The target is a DUF86 domain-containing protein from Bacteria candidate phyla.

Target sequence: MRIDRDRLHLLHIRDAIAKIEEYVQDTTFDEFADQGRTYDAIMLQFIVIGEAINDLSSQFKEQHAAVPWHKPVGMRNQIAHGYFDVKPDIVWQTIQENVPELKKHIEGLV

Starting nanobody, numbered sequentially along the chain: QVQLVESGGGLVQAGGSLRLSCAASGYTSSIRAMGWYRQAPGKERELVAGILLAYGITYYADSVKGRFTISRDNAKNTVYLQMNSLKPEDTAVYYCAAMRYGSTPFSYWGQGTQVTVSS

Folding the sequences together gives this model.
């Protein structure tokens, strides 16, 4: 039975999303694109999210196939394969467009 | 101002190993990342490996994955490049580089150290 482990991973995803929202609320794109401390903190949270999703059971992800699991895992993979090559505008677009979508799904599951 | 001093280059046979070191001094609290570039004759400089000092997140060029390992000692402001299973194509001048917070590219450079891998 993996119910407790899957719930732990979901809570980690929710908390990482909340950190991204907190970090970006006081940040303009120009400040974000300078790749300072806020940028790196957000990049770490995308890694946390993708890894937590990879740790979810296959059964759980199959039961909740409407969640776009592949998008945050794809972002994590881009970061892991080329941290310094990831373009800030792509990360910013992910924050503005994909994170709210994921948040809505995650809040329905926790 | 940041100064970078490399060491550890040399001549080695194919299949051998070398360990490069780079010590940073000056305003080291502003350093976001350190890494190693290499430049072979007639080629452009390329990033081989990098590390984000605060979080230990690493990057490797595809050509060196599984053979090279970057590591850090934040107390000494030093990064290391362990190079294993060396190939003649790894022959280059290796440059330590550093990036500050609020800067887009690596902008501080060491003097470079020659690595020569003989067949």
């Amino acid at each position: 039975m993996r119910i407790d482990r899957d719930r732990l991973h979901l809570l980690h995803i929710r908390d990482a999303i909340a950190k991204i929202e907190e970090y970006v609320q006081d940040t303009t794109f120009d400040e974000f694109a300078d790749q300072g401390r806020t940028y790196d903190a957000i990049m770490l949270q995308f890694i946390v999210i993708g890894e937590a999703i990879n740790d979810l059971s296959s059964q759980f992800k199959e039961q909740h196939a409407a969640v776009p699991w592949h998008k945050p895992v794809g972002m994590r993979n881009q970061i892991a394969h080329g941290y310094f090559d990831v373009k800030p505008d792509i990360v910013w677009q992910t924050i503005q467009e994909n994170v709210p979508e994921l948040k809505k799904h995650i809040e329905g599951l926790v | 101002q940041v100064q970078l001093v490399e060491s550890g280059g040399g001549l080695v046979q194919a299949g051998g190993s070398l360990r490069l070191s780079c010590a940073a001094s000056g305003y080291t609290s502003s350093i976001r990342a350190m890494g190693w570039y290499r430049q072979a004759p007639g080629k452009e400089r390329e990033l081989v490996a990098g590390i984000l000092l605060a979080y230990g997140i690493t990057y490797y060029a595809d050509s060196v994955k599984g053979r090279f390992t970057i590591s850090r000692d934040n107390a000494k402001n030093t990064v290391y490049l362990q190079m294993n299973s060396l190939k003649p194509e790894d022959t280059a001048v290796y440059y330590c580089a550093a990036m500050r917070y609020g800067s887009t590219p690596f902008s501080y450079w060491g003097q470079g150290t020659q690595v020569t891998v003989s067949s």

All structures and binding changes described here come from computational prediction, and none has been measured in the lab.

The first mutant combines G50->Y and A54->S in the nanobody's CDR2, and predicted affinity rises. G50 only grazes target F84, whereas Y50 lies against target Y83 and F84 and hydrogen-bonds to the Y83 backbone. Position 54 makes no lasting contact as either residue. The tyrosine is the likelier contributor, though this pair cannot separate the two. Both mutations are kept, and the mutant becomes the parent.

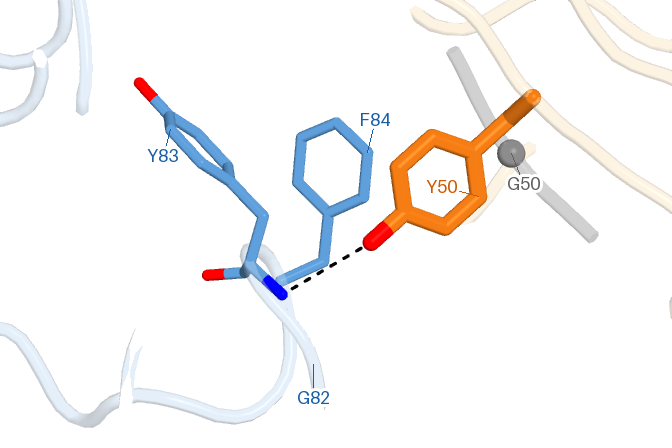
G50->Y beside target G82, Y83 and F84, with the old side chain in gray, the new one in orange and target residues in blue. These views use one predicted model apiece and draw its polar contacts as dashes; the discussion ignores those that don't recur across predictions.

S29->E in CDR1, with I57->M in CDR2, gives a poorer predicted binder. Residue 29 hydrogen-bonds to target R37 through its own backbone either way, and the glutamate adds no salt bridge. M57 stays on target Y83 but trades I47 for L44. Either mutation could be responsible, and neither is kept.

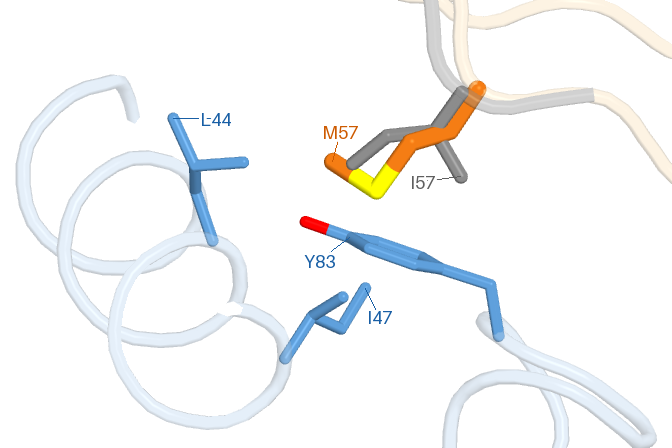
I57->M with target L44, I47 and Y83.

Y50->L together with Y101->V in CDR3 is predicted to be severely damaging. The mutant cannot be placed reliably on the target, so only the parent's contacts can guide us. Leucine lacks the hydroxyl that Y50 offers the target's Y83 backbone, and valine is probably too short to cover target G36 and R37 as Y101 does.

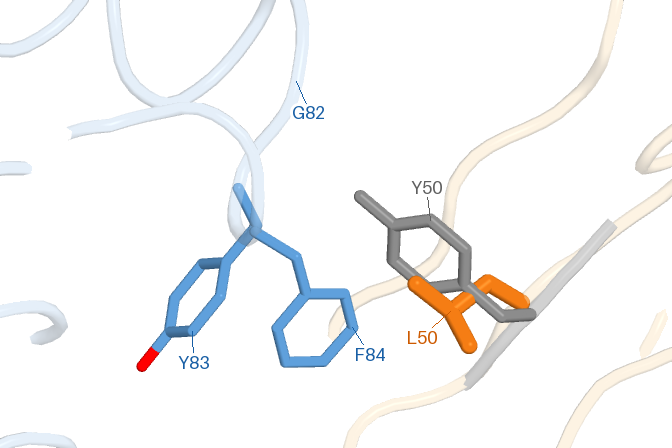
Y50->L, overlaid on the parent's pose, with target G82, Y83 and F84.

R100->E in CDR3 is predicted to be tolerated, with essentially no change. Neither side chain has a persistent contact with the target, which may be why reversing the charge matters so little here. The parent keeps R100.

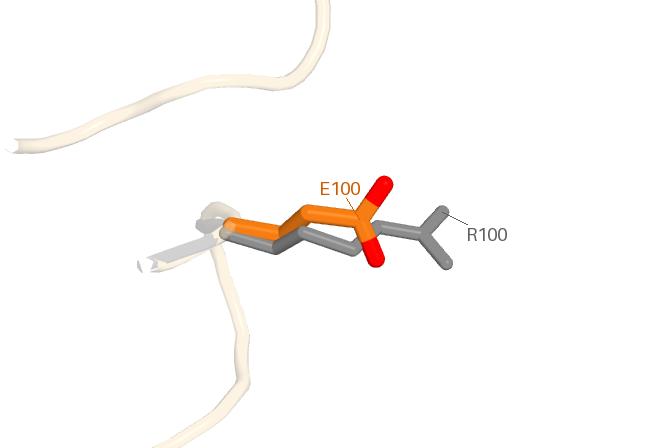
R100->E, with no target residue near enough to be shown.

With L52->H in CDR2 and Y101->N, predicted affinity falls sharply. H52 retains the leucine's contacts with target Y83 and F84 and adds a hydrogen bond to D40. N101, however, lets go of target G36 and R37, and the nanobody's S29 loses its backbone bond to R37. The new hydrogen bond evidently does not rescue the pair, and the parent stands.

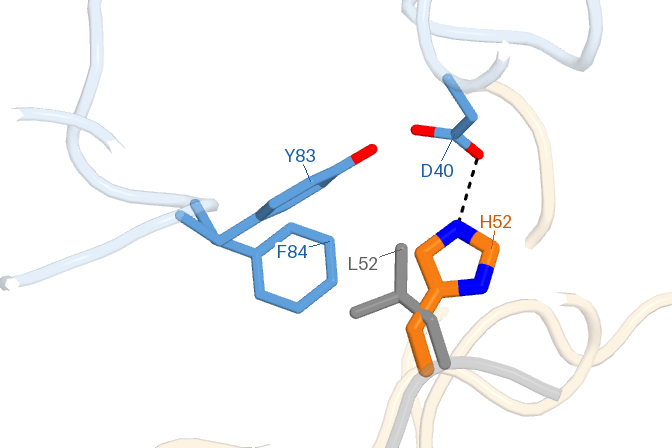
L52->H with target D40, Y83 and F84.

L52->W alone is predicted to bind much worse, and no trustworthy pose emerges. In the parent, L52 fits against the target's Y83 and F84 rings. The likely explanation is that an indole is too bulky for that space, so leucine stays.

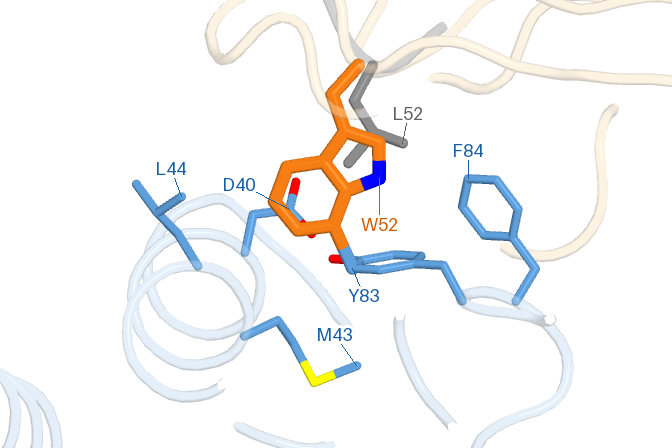
L52->W among target D40, M43, L44, Y83 and F84.

The CDR2 pair L52->F and Y55->H is a poorer predicted binder. F52 meets the same target rings as leucine. H55 keeps the tyrosine's contacts with target D40 and L44, leaves A41, and hydrogen-bonds to Y83. Meanwhile the nanobody's R32 and A33 come off target F84, and Y50 loses its hydrogen bond. The pair seems to unsettle the fit around the aromatic rings, and is dropped.

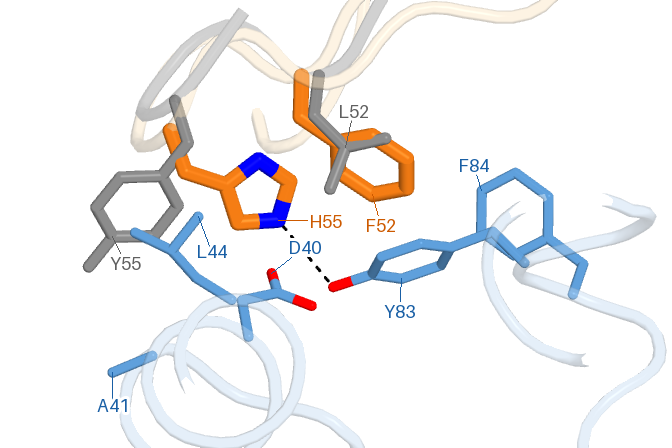
L52->F and Y55->H with target D40, A41, L44, Y83 and F84.

Y55->S is predicted to be advantageous. The tyrosine lies across the target helix at D40, A41 and L44, while serine touches only L44, and the nanobody's I57 also slips off target I47. Lost contacts do not explain a gain, but perhaps a large side chain here hinders the seating of the rest of the loop. S55 joins the parent.

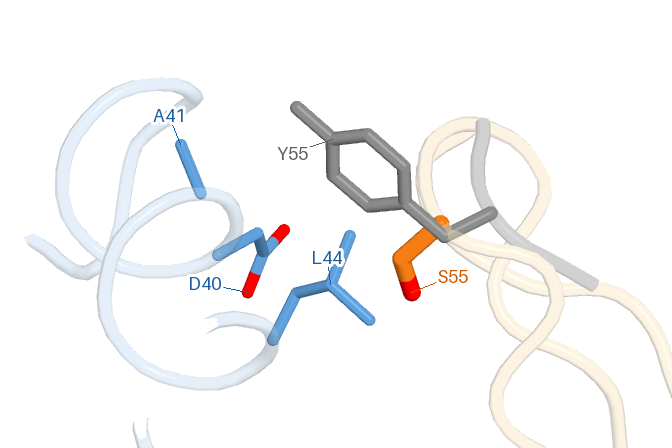
Y55->S with target D40, A41 and L44.

R100->E, now on the S55 parent, lowers predicted affinity. Residue 100 still has no stable partner, and the nanobody's G102 even gains a main-chain hydrogen bond with target Q35, so the contacts do not account for the decline. A mutation tolerated in one background need not be in the next, and R100 remains.

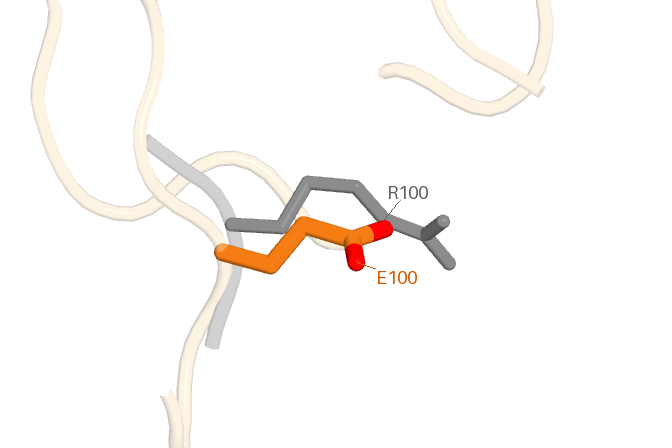
R100->E on the S55 parent, with no target residue within drawing range.

S55->R is predicted to be highly damaging. The arginine touches target A41 in place of L44 and forms no salt bridge with nearby D40. The nanobody's I57 regains target I47, to no avail. Serine stays, and its advantage over both tyrosine and arginine suggests that this position favors a small residue.

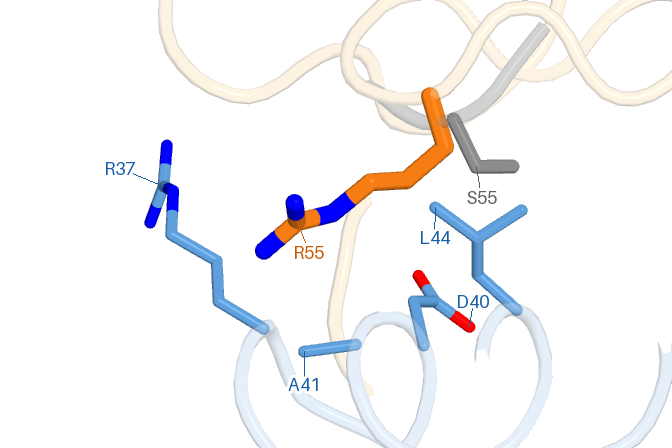
S55->R with target R37, D40, A41 and L44.

P105->E in CDR3 yields a better predicted binder. Neither residue engages the target consistently, but the neighbors shift: G102 forms a backbone-to-backbone hydrogen bond with target Q35, T104 settles against Q35, and F106 leaves target F84. Removing the proline's constraint may let the loop lean toward Q35, although that hydrogen bond also appeared with R100->E and brought no benefit. E105 is carried forward.

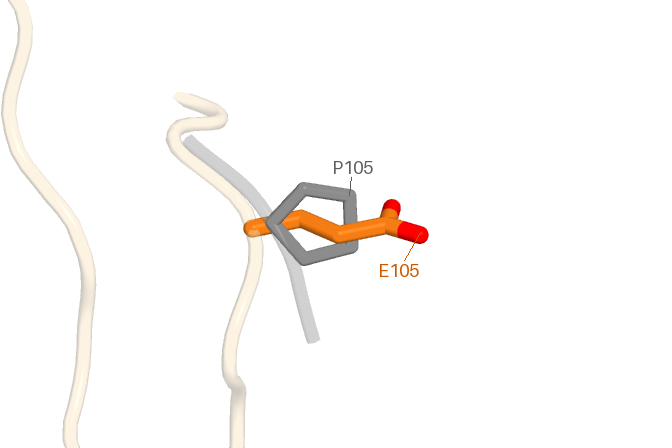
P105->E, with no target residue close enough to appear.

With Y101->R, predicted affinity drops steeply. The tyrosine rests on target G36 and R37, whereas the arginine loses G36 and brings its positive charge up against R37. Repulsion probably drives the wider disruption, in which the nanobody's S29 loses its bond to R37 and both G102 and T104 release target Q35. Y101 is retained.

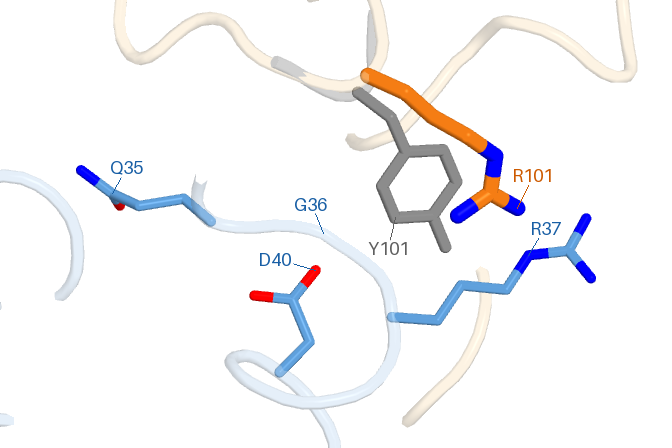
Y101->R with target Q35, G36, R37 and D40.

Y50->E is also predicted to bind far worse. Glutamate still touches target F84, but both the packing on Y83 and the hydrogen bond to its backbone disappear, and the nanobody's I57 loses target L44. A carboxylate is presumably a poor substitute for a ring on this aromatic surface. This single mutation shows the value of Y50, which stays.

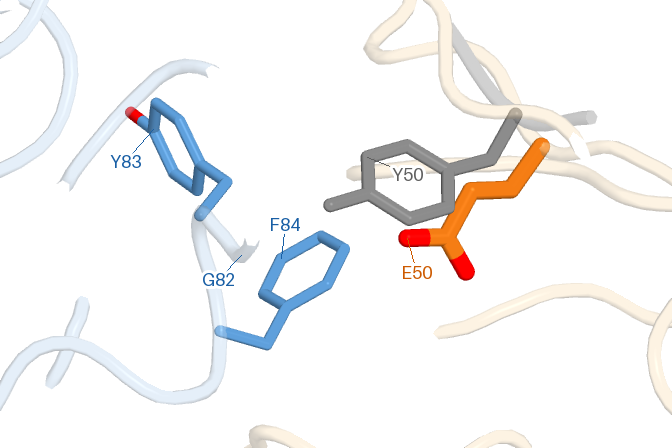
Y50->E with target G82, Y83 and F84.

R32->M in CDR1 causes a large fall in predicted affinity and leaves the pose uncertain. In the parent, R32 forms a salt bridge with target D40, hydrogen-bonds to Q35 and leans on F84. Methionine has much of the reach but not the charge or hydrogen-bond donors, so the guanidinium group appears to be an anchor. The arginine remains.

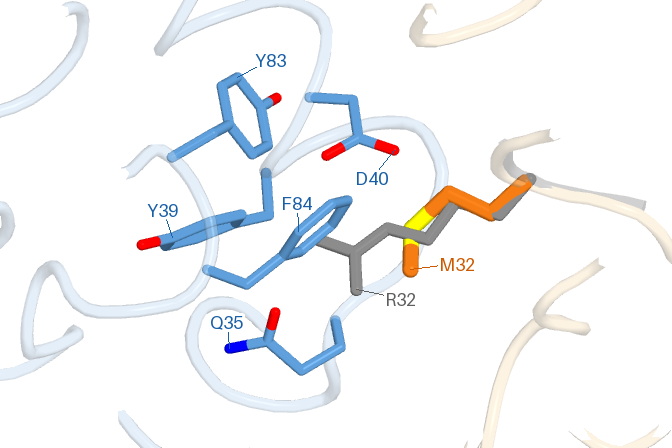
R32->M, overlaid on the parent's pose, with target Q35, Y39, D40, Y83 and F84.

I57->M paired with G102->R is predicted to bind worse. M57 holds target I47 and Y83 but exchanges L44 for I79. R102 preserves the backbone bond with target Q35 and adds a salt bridge to D34, which is not enough to make the pair worth keeping. Both mutants containing M57 fare worse, casting suspicion on it, but neither tests it alone.

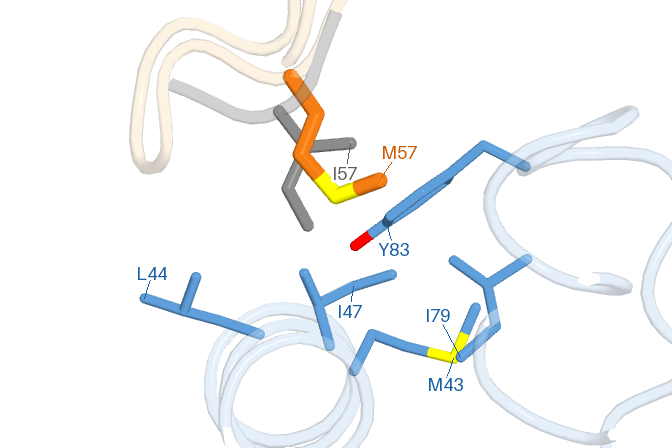
I57->M with target M43, L44, I47, I79 and Y83.

The CDR3 mutations M99->I and T104->I are predicted to be tolerated, leaving binding about level. I99 touches target F84 as the methionine does, and I104 reaches F84 while staying on Q35. The extra hydrophobic contact brings no evident net gain, so the parent is unchanged.

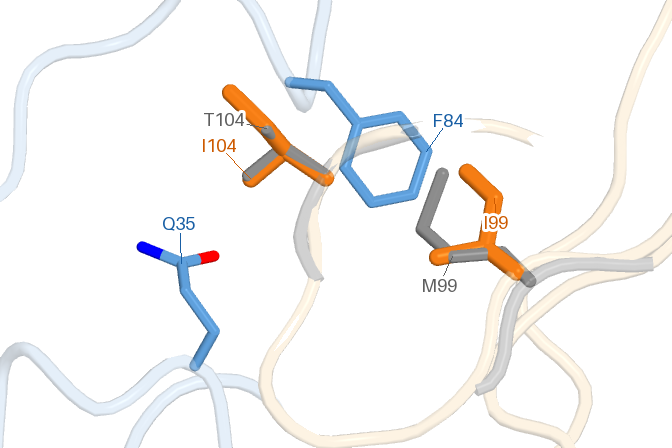
M99->I and T104->I with target Q35 and F84.

Y50->G with S55->Y restores the starting residues at both positions and makes a much poorer predicted binder. G50 gives up target Y83 and scarcely reaches F84, while Y55 again spreads over target D40, A41 and L44. The nanobody's R32 and L52 lose target F84, and G102 loses its bond with Q35. This agrees with the single mutations at both sites, and the reversions are discarded.

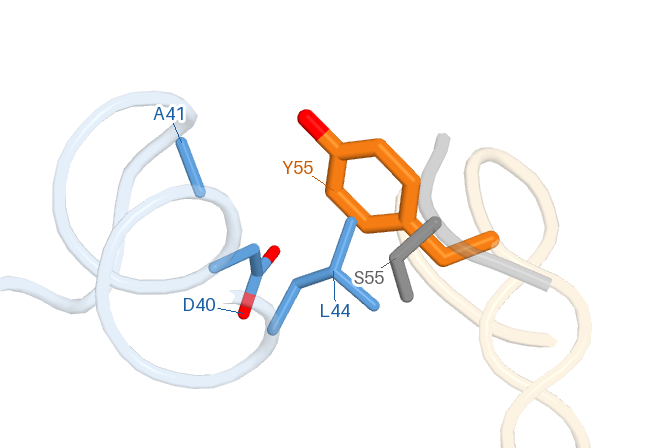
S55->Y with target D40, A41 and L44.

The best design overall is therefore the parent carrying G50->Y, A54->S, Y55->S and P105->E. It has a confidently modelled interface and is predicted to bind far better than the starting nanobody.

Final sequence: QVQLVESGGGLVQAGGSLRLSCAASGYTSSIRAMGWYRQAPGKERELVAYILLSSGITYYADSVKGRFTISRDNAKNTVYLQMNSLKPEDTAVYYCAAMRYGSTEFSYWGQGTQVTVSS

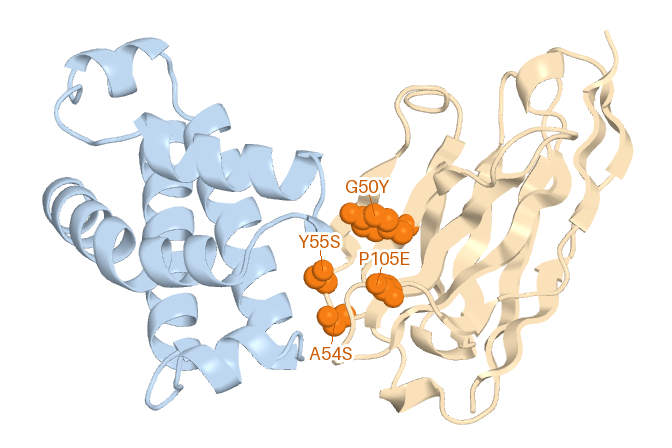
The whole final complex, with the target in pale blue, the nanobody in pale orange and side chains that differ from the start as orange spheres.

The predictions favor a binder that encloses the target's Y83 and F84 while holding on to the stretch from Q35 to D40. On the aromatic side, they favor tyrosine at nanobody position 50, to pack on both rings and hydrogen-bond to the Y83 backbone, and a moderately sized hydrophobic residue such as leucine at 52. A33 and M99 add to the packing on target F84, and I57 covers target L44, I47 and Y83. On the polar side, they favor arginine at nanobody position 32 to pair with target D40 and Q35, and tyrosine at 101 to lie on target G36 and R37. Position 55 does best with a small serine against target L44, and glutamate is preferred to proline at 105, probably for its effect on the shape of CDR3.

The changes to avoid, by these predictions, are bulk at nanobody positions 52 and 55, loss of the ring at 50, loss of the charge at 32, and a positive charge at 101 facing target R37. An added hydrogen bond or salt bridge is no guarantee of better predicted binding, especially when established contacts are lost along the way.